User: The target is the CHC2 zinc finger domain-containing protein from Leptospira, possibly just one domain of it.

Target sequence: MSNPPRPTLEELKRTVDLASLVRSYGVELKNHGKNLVGRCPFHEDKTPSFVVTPTKNLWHCMGACQTGGSAIDFVMKKEGVRIREAI

Starting nanobody, numbered sequentially along the chain: QVQLVESGGGLVQPRGSLRLSCAASGFTSSILVMSWYRQAPGKEREMVSTILSDGDITNYSDSVKGRFTISRDNAKNTVYLHMNSLKPEDTAVYYCNANLVYSRPWGQGTQVTVSS

The two are predicted to dock like this:
Amino acid sequence: MSNPPRPTLEELKRTVDLASLVRSYGVELKNHGKNLVGRCPFHEDKTPSFVVTPTKNLWHCMGACQTGGSAIDFVMKKEGVRIREAI
Amino acid sequence: QVQLVESGGGLVQPRGSLRLSCAASGFTSSILVMSWYRQAPGKEREMVSTILSDGDITNYSDSVKGRFTISRDNAKNTVYLHMNSLKPEDTAVYYCNANLVYSRPWGQGTQVTVSS
Repeated sequence: MSNPPRPTLEELKRTVDLASLVRSYGVELKNHGKNLVGRCPFHEDKTPSFVVTPTKNLWHCMGACQTGGSAIDFVMKKEGVRIREAI
Repeated sequence: QVQLVESGGGLVQPRGSLRLSCAASGFTSSILVMSWYRQAPGKEREMVSTILSDGDITNYSDSVKGRFTISRDNAKNTVYLHMNSLKPEDTAVYYCNANLVYSRPWGQGTQVTVSS
């Protein structure tokens, strides 16, 4: 099995900080004022377009994806990609 | 419910300038991102520029970088697109869009025509 580990539902219930969750998936995030910015993990991007807004605990891709959500949405999108690859 | 109304479009000569406005009303505190898109006849709608509602993060398509500037006035719930060095290929209907995570309302559009 080549799939990396994923958080359980119980781990998600304990996770209160989206930035930490995103970093745990290997996404580098750097400070940019009130926000954190990095390369989107869902599409290839030459410039950083993935934004985490800690005060709202939400993320948004301002590049090709043009999508966003909560920690649950992030995990569902990351895990959906892995499940599709395994099938 | 969020409503978006664009204004400021028109006919302009090449290398001219225009400022578009997008006024948001309704439950605007839930807006995360405001964007400008455009659609020329026979083409797909494409992103032009986007701005984060809470912060100074912007993005631009490669075709408009250095010529267009997006800005916002949160007190007026209004986003602006400052278009400079306009080209005939910028001719399109320009649409304002808001992203509320699970809802993406659009404005009615405003026509920008750059004479060739």

Advisor: The structures here are computed rather than measured, as is every verdict on whether a change strengthens, weakens or maintains binding.

User: What happens with L52R in the binder's CDR2?

Advisor: Computed binding goes down sharply. The binder's L52 rests against the target's V51 and M62, and with arginine there the complex cannot be modelled reliably. A long, charged side chain probably suits that hydrophobic patch poorly.

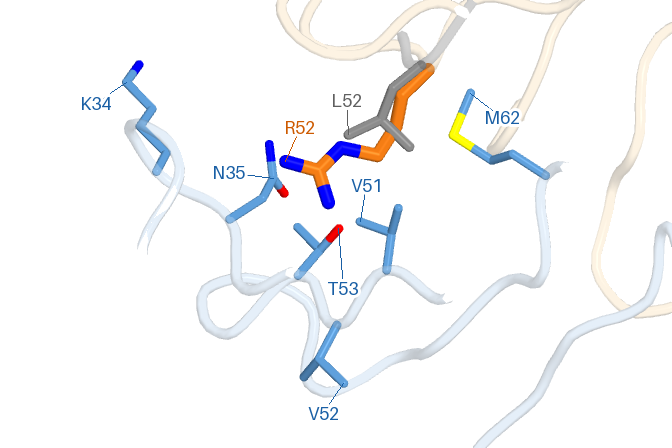
L52R laid onto the earlier pose near the target's N35, V51 and M62, with the old side chain gray, the new one orange and target residues blue. Only one of the repeated predictions is pictured each time, with dashes for its possible hydrogen bonds; a bond that most other predictions lack is treated as absent in the text.

User: And L52M/G55P, both in CDR2?

Advisor: This candidate is far inferior to the starting design by the score, and its placement is uncertain. Methionine keeps the hydrophobic character facing the target's V51 and M62 but changes the shape. Proline restricts the backbone where glycine grazed the target's N35. Either could be responsible.

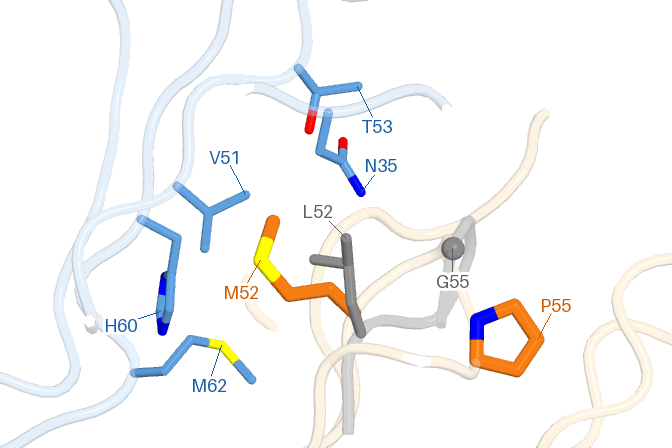
L52M/G55P beside the target's N35, V51 and M62.

User: How does L52E/I57Y/T58F fare?

Advisor: Computed binding falls steeply, with no dependable model of the complex. The binder's I57 lay against the target's H32, N35, V51 and M62, while its T58 only brushed M62. Charge at 52 or aromatic bulk at 57 and 58 could disturb this part of CDR2, but their effects cannot be separated.

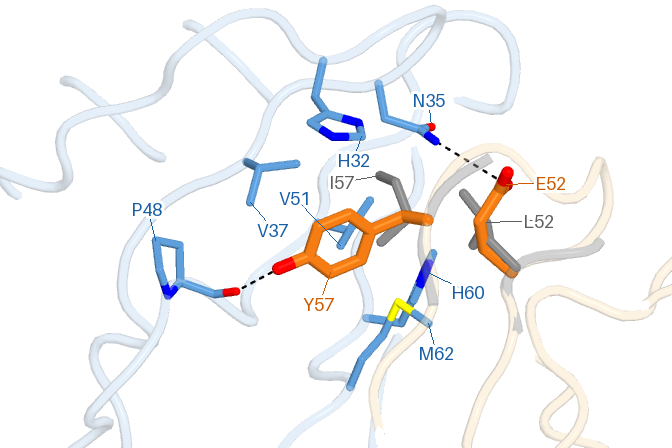
I57Y and L52E with the target's H32, N35, V51 and M62.

User: What about V33S/T50V/G55L?

Advisor: By the score it is much inferior, and no binding arrangement emerges clearly. Serine puts a polar group where the binder's V33 met the target's H60, valine removes a hydroxyl beside the target's M62, and leucine replaces a flexible glycine. Which matters most is unknown.

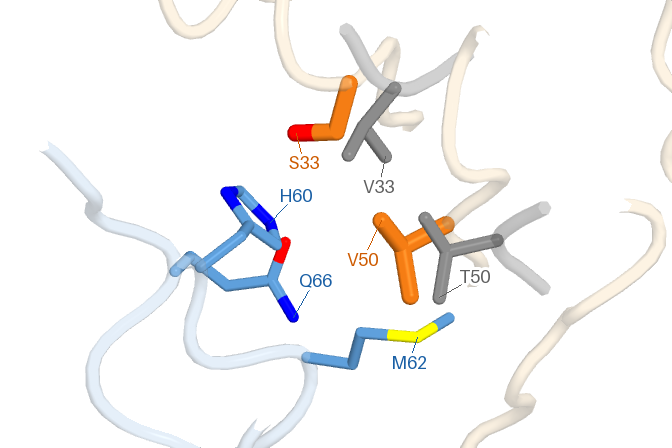
T50V and V33S near the target's H60, M62 and Q66.

User: What does V33A do on its own in CDR1?

Advisor: Computed binding is essentially unchanged, so the starting design remains the running best. Alanine still touches the target's H60, and the binder's T50 gains a hydrogen bond to the target's Q66. A smaller nonpolar side chain seems sufficient at 33.

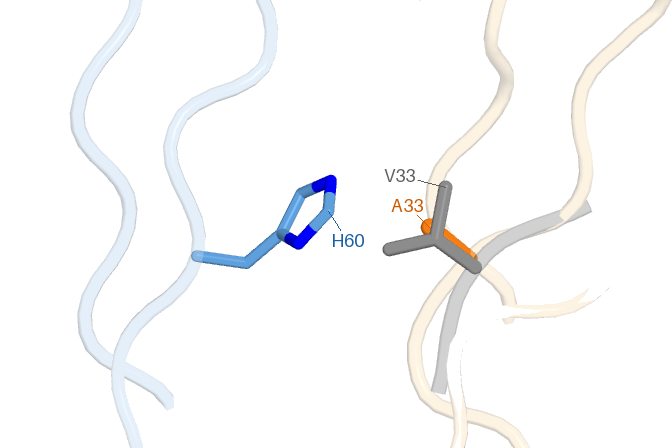
V33A next to the target's H60.

User: And I31V/D54Q/G55R?

Advisor: There is a large drop in computed binding, and the model cannot place the binder with confidence. The binder's I31 only skimmed the target's K56, while its D54 made a backbone hydrogen bond to the target's N35. Removing an acid and adding arginine near the target's K34 and K56 may be electrostatically unfavorable, as may losing glycine's flexibility.

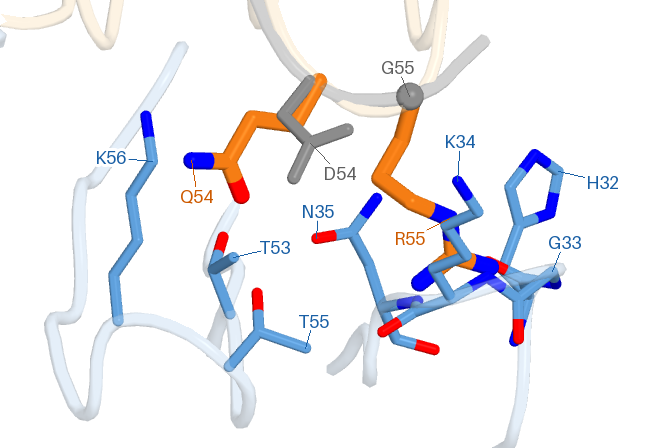
D54Q and G55R laid onto the earlier pose near the target's K34, N35 and K56.

User: What comes of L32H in CDR1?

Advisor: Computed binding goes up, making this the running best. Leucine leaned on the target's L58. Histidine keeps that contact, extends to the target's T53 and W59, and hydrogen-bonds to that threonine. The binder's S29 also gains a backbone hydrogen bond to the target's K56. A flat ring with polar nitrogens appears well suited to this mixed polar and nonpolar surface.

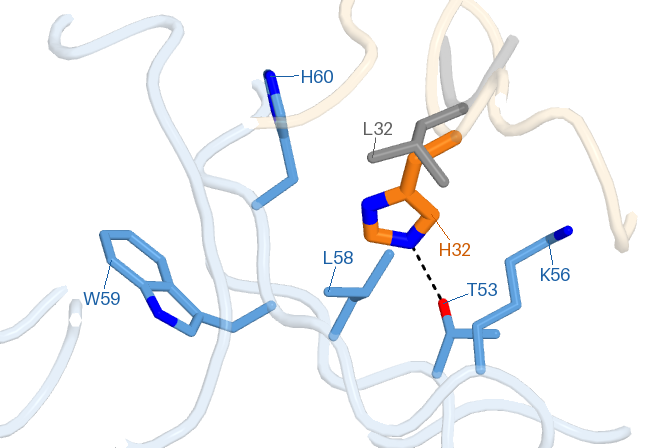
L32H among the target's T53, L58 and W59.

User: From there, what about H32M/T50Y/L52Y?

Advisor: It is far inferior to the running best by the score, with no trustworthy pose. Methionine cannot reproduce histidine's hydrogen bond to the target's T53, and two tyrosines may crowd the surface around the target's V51 and M62.

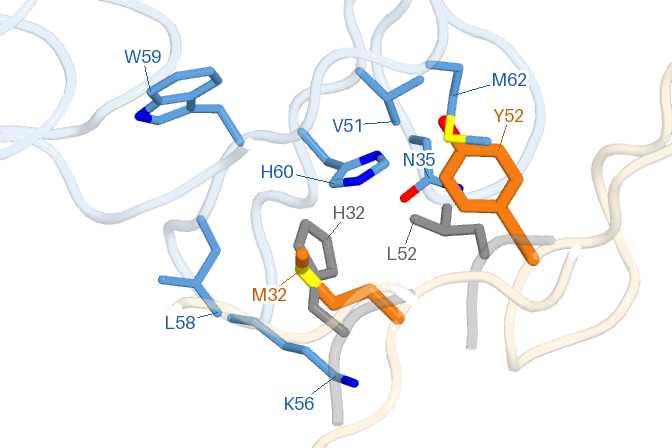
H32M and L52Y with the target's V51, L58, W59 and M62.

User: How does S29D/H32L compare?

Advisor: Computed binding goes down. Leucine touches the target's L58 and H60 but gives up the hydrogen bond to the target's T53, and D29 loses serine's backbone bond to the target's K56. The binder's I31 and D54 form new links to that lysine, while CDR2 exchanges hydrogen bonds to the target's N35 and H32 for one to K34. The result fits a preference for histidine at 32, though D29 may contribute.

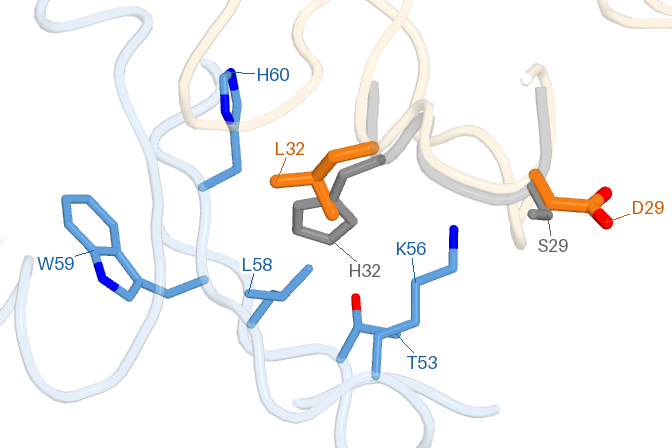
H32L/S29D near the target's T53, K56, L58 and H60.

User: And T50D alone, in CDR2?

Advisor: Computed binding drops a long way, and the complex has no reliable model. Threonine sat against the target's M62. Aspartate probably pays heavily for burying a charge beside that nonpolar side chain.

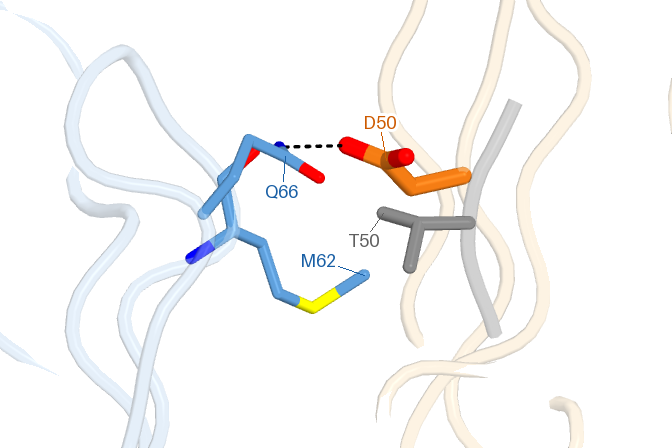
T50D beside the target's M62 and Q66.

User: What about D54E/I57V/R104Q?

Advisor: By the score it is level with the running best, and it is not carried forward. E54 retains the backbone bond to the target's N35, hydrogen-bonds to its T55 and touches its K56. V57 trades contact with the target's V51 for M62. In CDR3, Q104 loses arginine's hydrogen bond to the target's Q66 backbone. These gains and losses may cancel, or each may matter little.

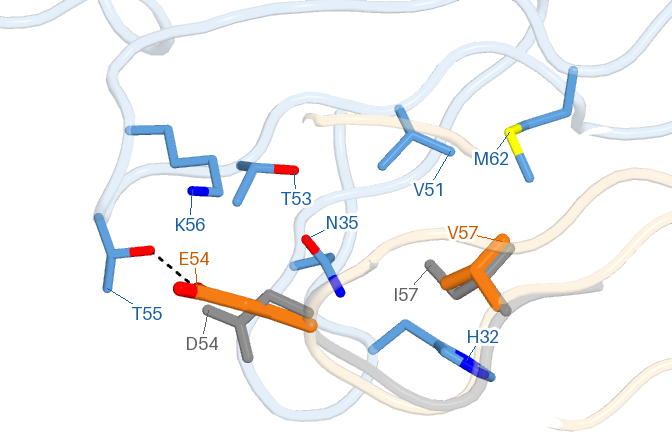
I57V and D54E with the target's N35, V51, T55, K56 and M62.

User: How does V33F/L52A do?

Advisor: Computed binding goes down heavily, leaving the pose unresolved. Phenylalanine may be too large where the binder's V33 meets the target's H60 and M62. Alanine may be too small to replace leucine against the target's N35 and V51.

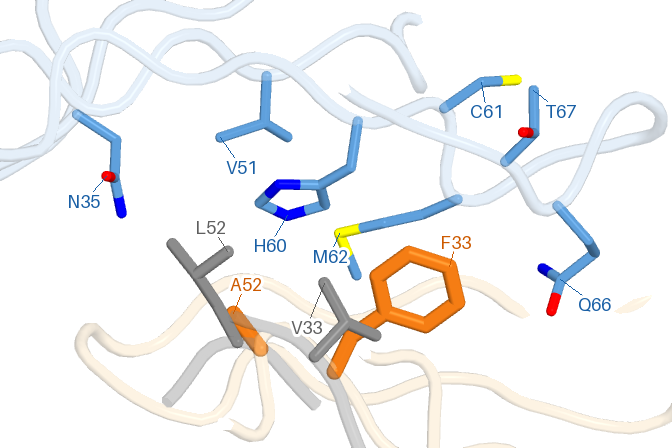
V33F/L52A near the target's N35, V51, H60 and M62.

User: And S29D/H32F/I57V?

Advisor: This candidate is inferior by the score. F32 spreads across the target's T53, K56, L58, W59 and H60 but cannot hydrogen-bond to the threonine. D29 has no lasting contact, and V57 keeps the target's V51 and gains M62 while leaving its H32 and N35. The binder's V33 and N99 lose packing too. Broad ring contact may not make up for a hydrogen bond, although that effect is not isolated.

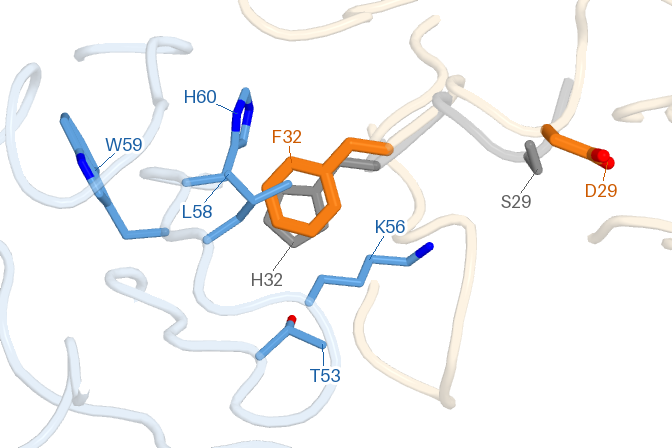
H32F and S29D with the target's T53, K56, L58, W59 and H60.

User: What happens with T50Q/I57L/N59F in CDR2?

Advisor: Computed binding rises, and all three substitutions enter the running best. Q50 stays against the target's M62 and hydrogen-bonds to its Q66. L57 keeps isoleucine's partners. F59 exchanges a hydrogen bond to the M62 backbone for contact with the target's V51 and M62, plausibly covering that hydrophobic patch better. The binder's Y37 also bonds to Q66 and its D54 forms a salt bridge with the target's K56, though its D56 loses a bond to the target's H32. This comparison cannot divide the credit.

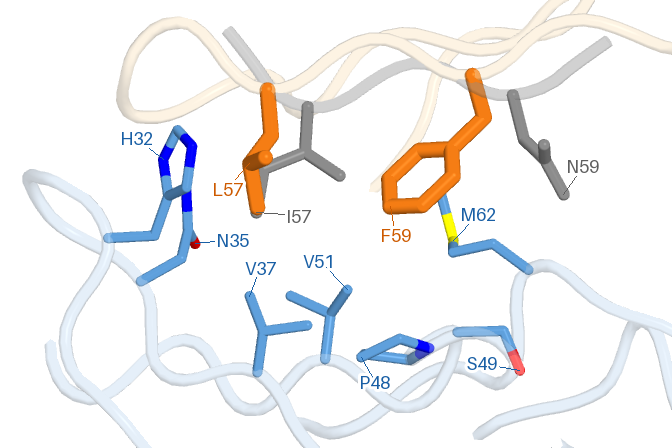
I57L and N59F against the target's H32, N35, V51 and M62.

User: What does V101P do in CDR3?

Advisor: It comes out far inferior by the score. Proline touches the target's L58 just as valine did, and the binder's L57 loses contact with the target's N35. Those contacts do not explain so large a drop; proline may strain the loop's backbone.

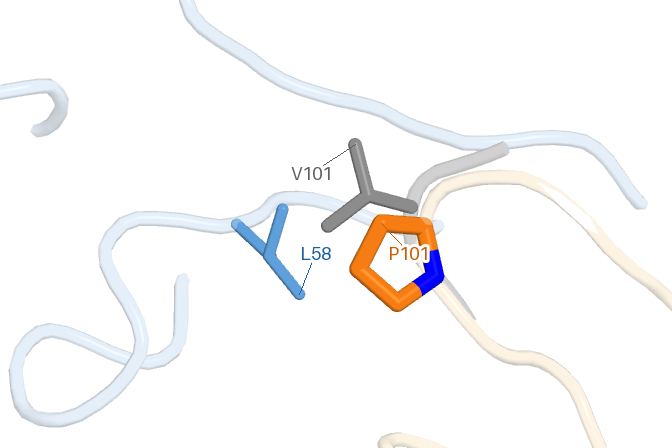
V101P beside the target's L58.

User: And L52V/S53T in CDR2?

Advisor: The pair is superior by the score and joins the running best. Leucine pressed against the target's V51, whereas valine only lightly meets the target's N35, V51, T53 and M62. The binder's new T53 grazes the target's K56, where serine had no persistent contact. Elsewhere, framework M47 now touches the target's Q66, and the binder's D54 settles against K56. The pair may help by letting neighboring residues fit better.

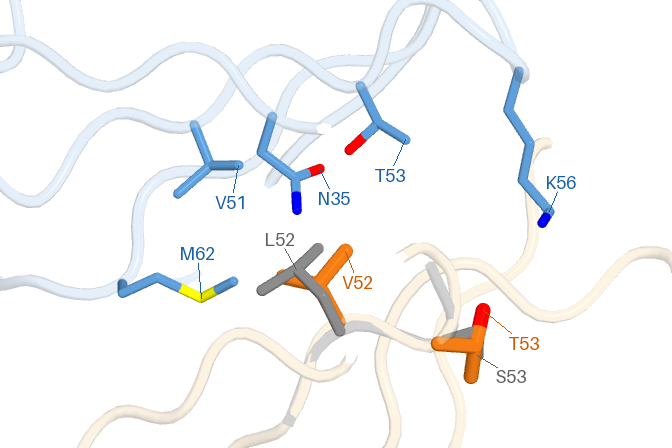
L52V/S53T near the target's N35, V51, T53, K56 and M62.

User: What about Q50T?

Advisor: Computed binding goes down, so glutamine stays. Threonine still touches the target's M62, but the hydrogen bond to the target's Q66 disappears, as does the binder's V33 contact with M62. This single substitution shows that glutamine contributes here, probably by reaching Q66 with an uncharged amide.

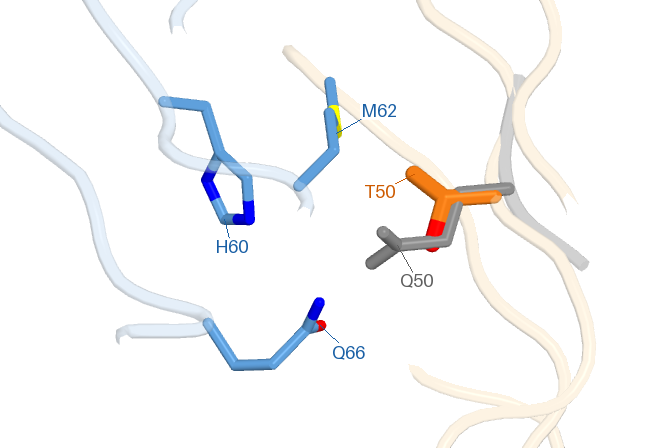
Q50T with the target's H60, M62 and Q66.

User: And S30T/H32F/T53A?

Advisor: Computed binding declines sharply. F32 lies against the target's T53, L58, W59 and H60, without histidine's hydrogen bond. The binder's T30 and A53 lose their predecessors' faint contacts with the target's K56. Its S29 gains a backbone bond to that lysine, but its D54 no longer rests against K56, nor its M47 against the target's Q66. Several losses probably add up.

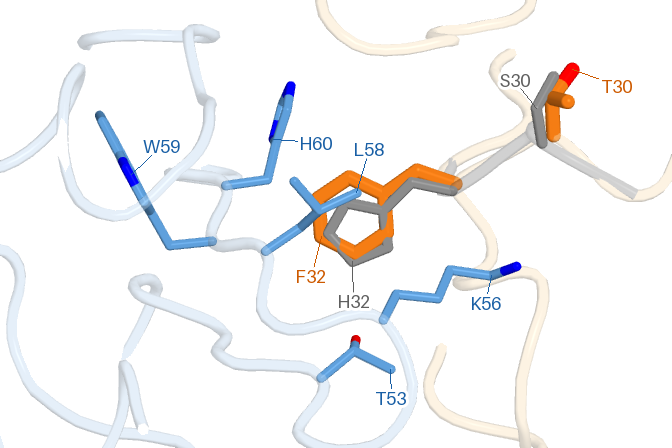
H32F and S30T near the target's T53, K56, L58 and W59.

User: Which design is best overall, and what does this target want?

Advisor: The best carries L32H/T50Q/L52V/S53T/I57L/N59F. Its computed binding is far above the start's, and its interface is modelled with confidence.

Final sequence: QVQLVESGGGLVQPRGSLRLSCAASGFTSSIHVMSWYRQAPGKEREMVSQIVTDGDLTFYSDSVKGRFTISRDNAKNTVYLHMNSLKPEDTAVYYCNANLVYSRPWGQGTQVTVSS

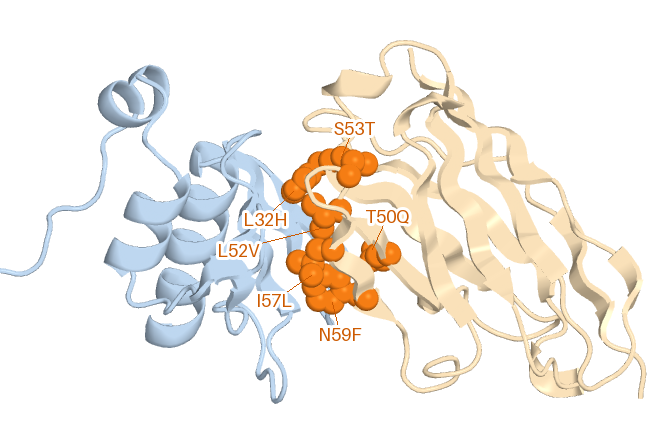
The whole final complex, with the target pale blue, the binder pale orange and side chains that differ from the start as orange spheres.

The predictions favor two side chains that both pack and hydrogen-bond: histidine at binder position 32, facing the target's T53, L58 and W59, and glutamine at 50, spanning the target's M62 and Q66. Single substitutions support both. The binder's Y37 and M47 add contacts with Q66, its N99 bonds to the target's H60, and its V101 meets the target's L58.

Around the target's V51 and M62, they favor nonpolar residues: valine at binder position 52, leucine at 57 and phenylalanine at 59, each introduced alongside other changes. A small nonpolar side chain suits 33, against the target's H60, and an acid at 54 complements the target's K56.

The clearest things to avoid, by these predictions, are aspartate at 50, arginine at 52 and proline at 101. Every candidate that replaces the binder's H32 or G55 also fares worse, though always with other substitutions present.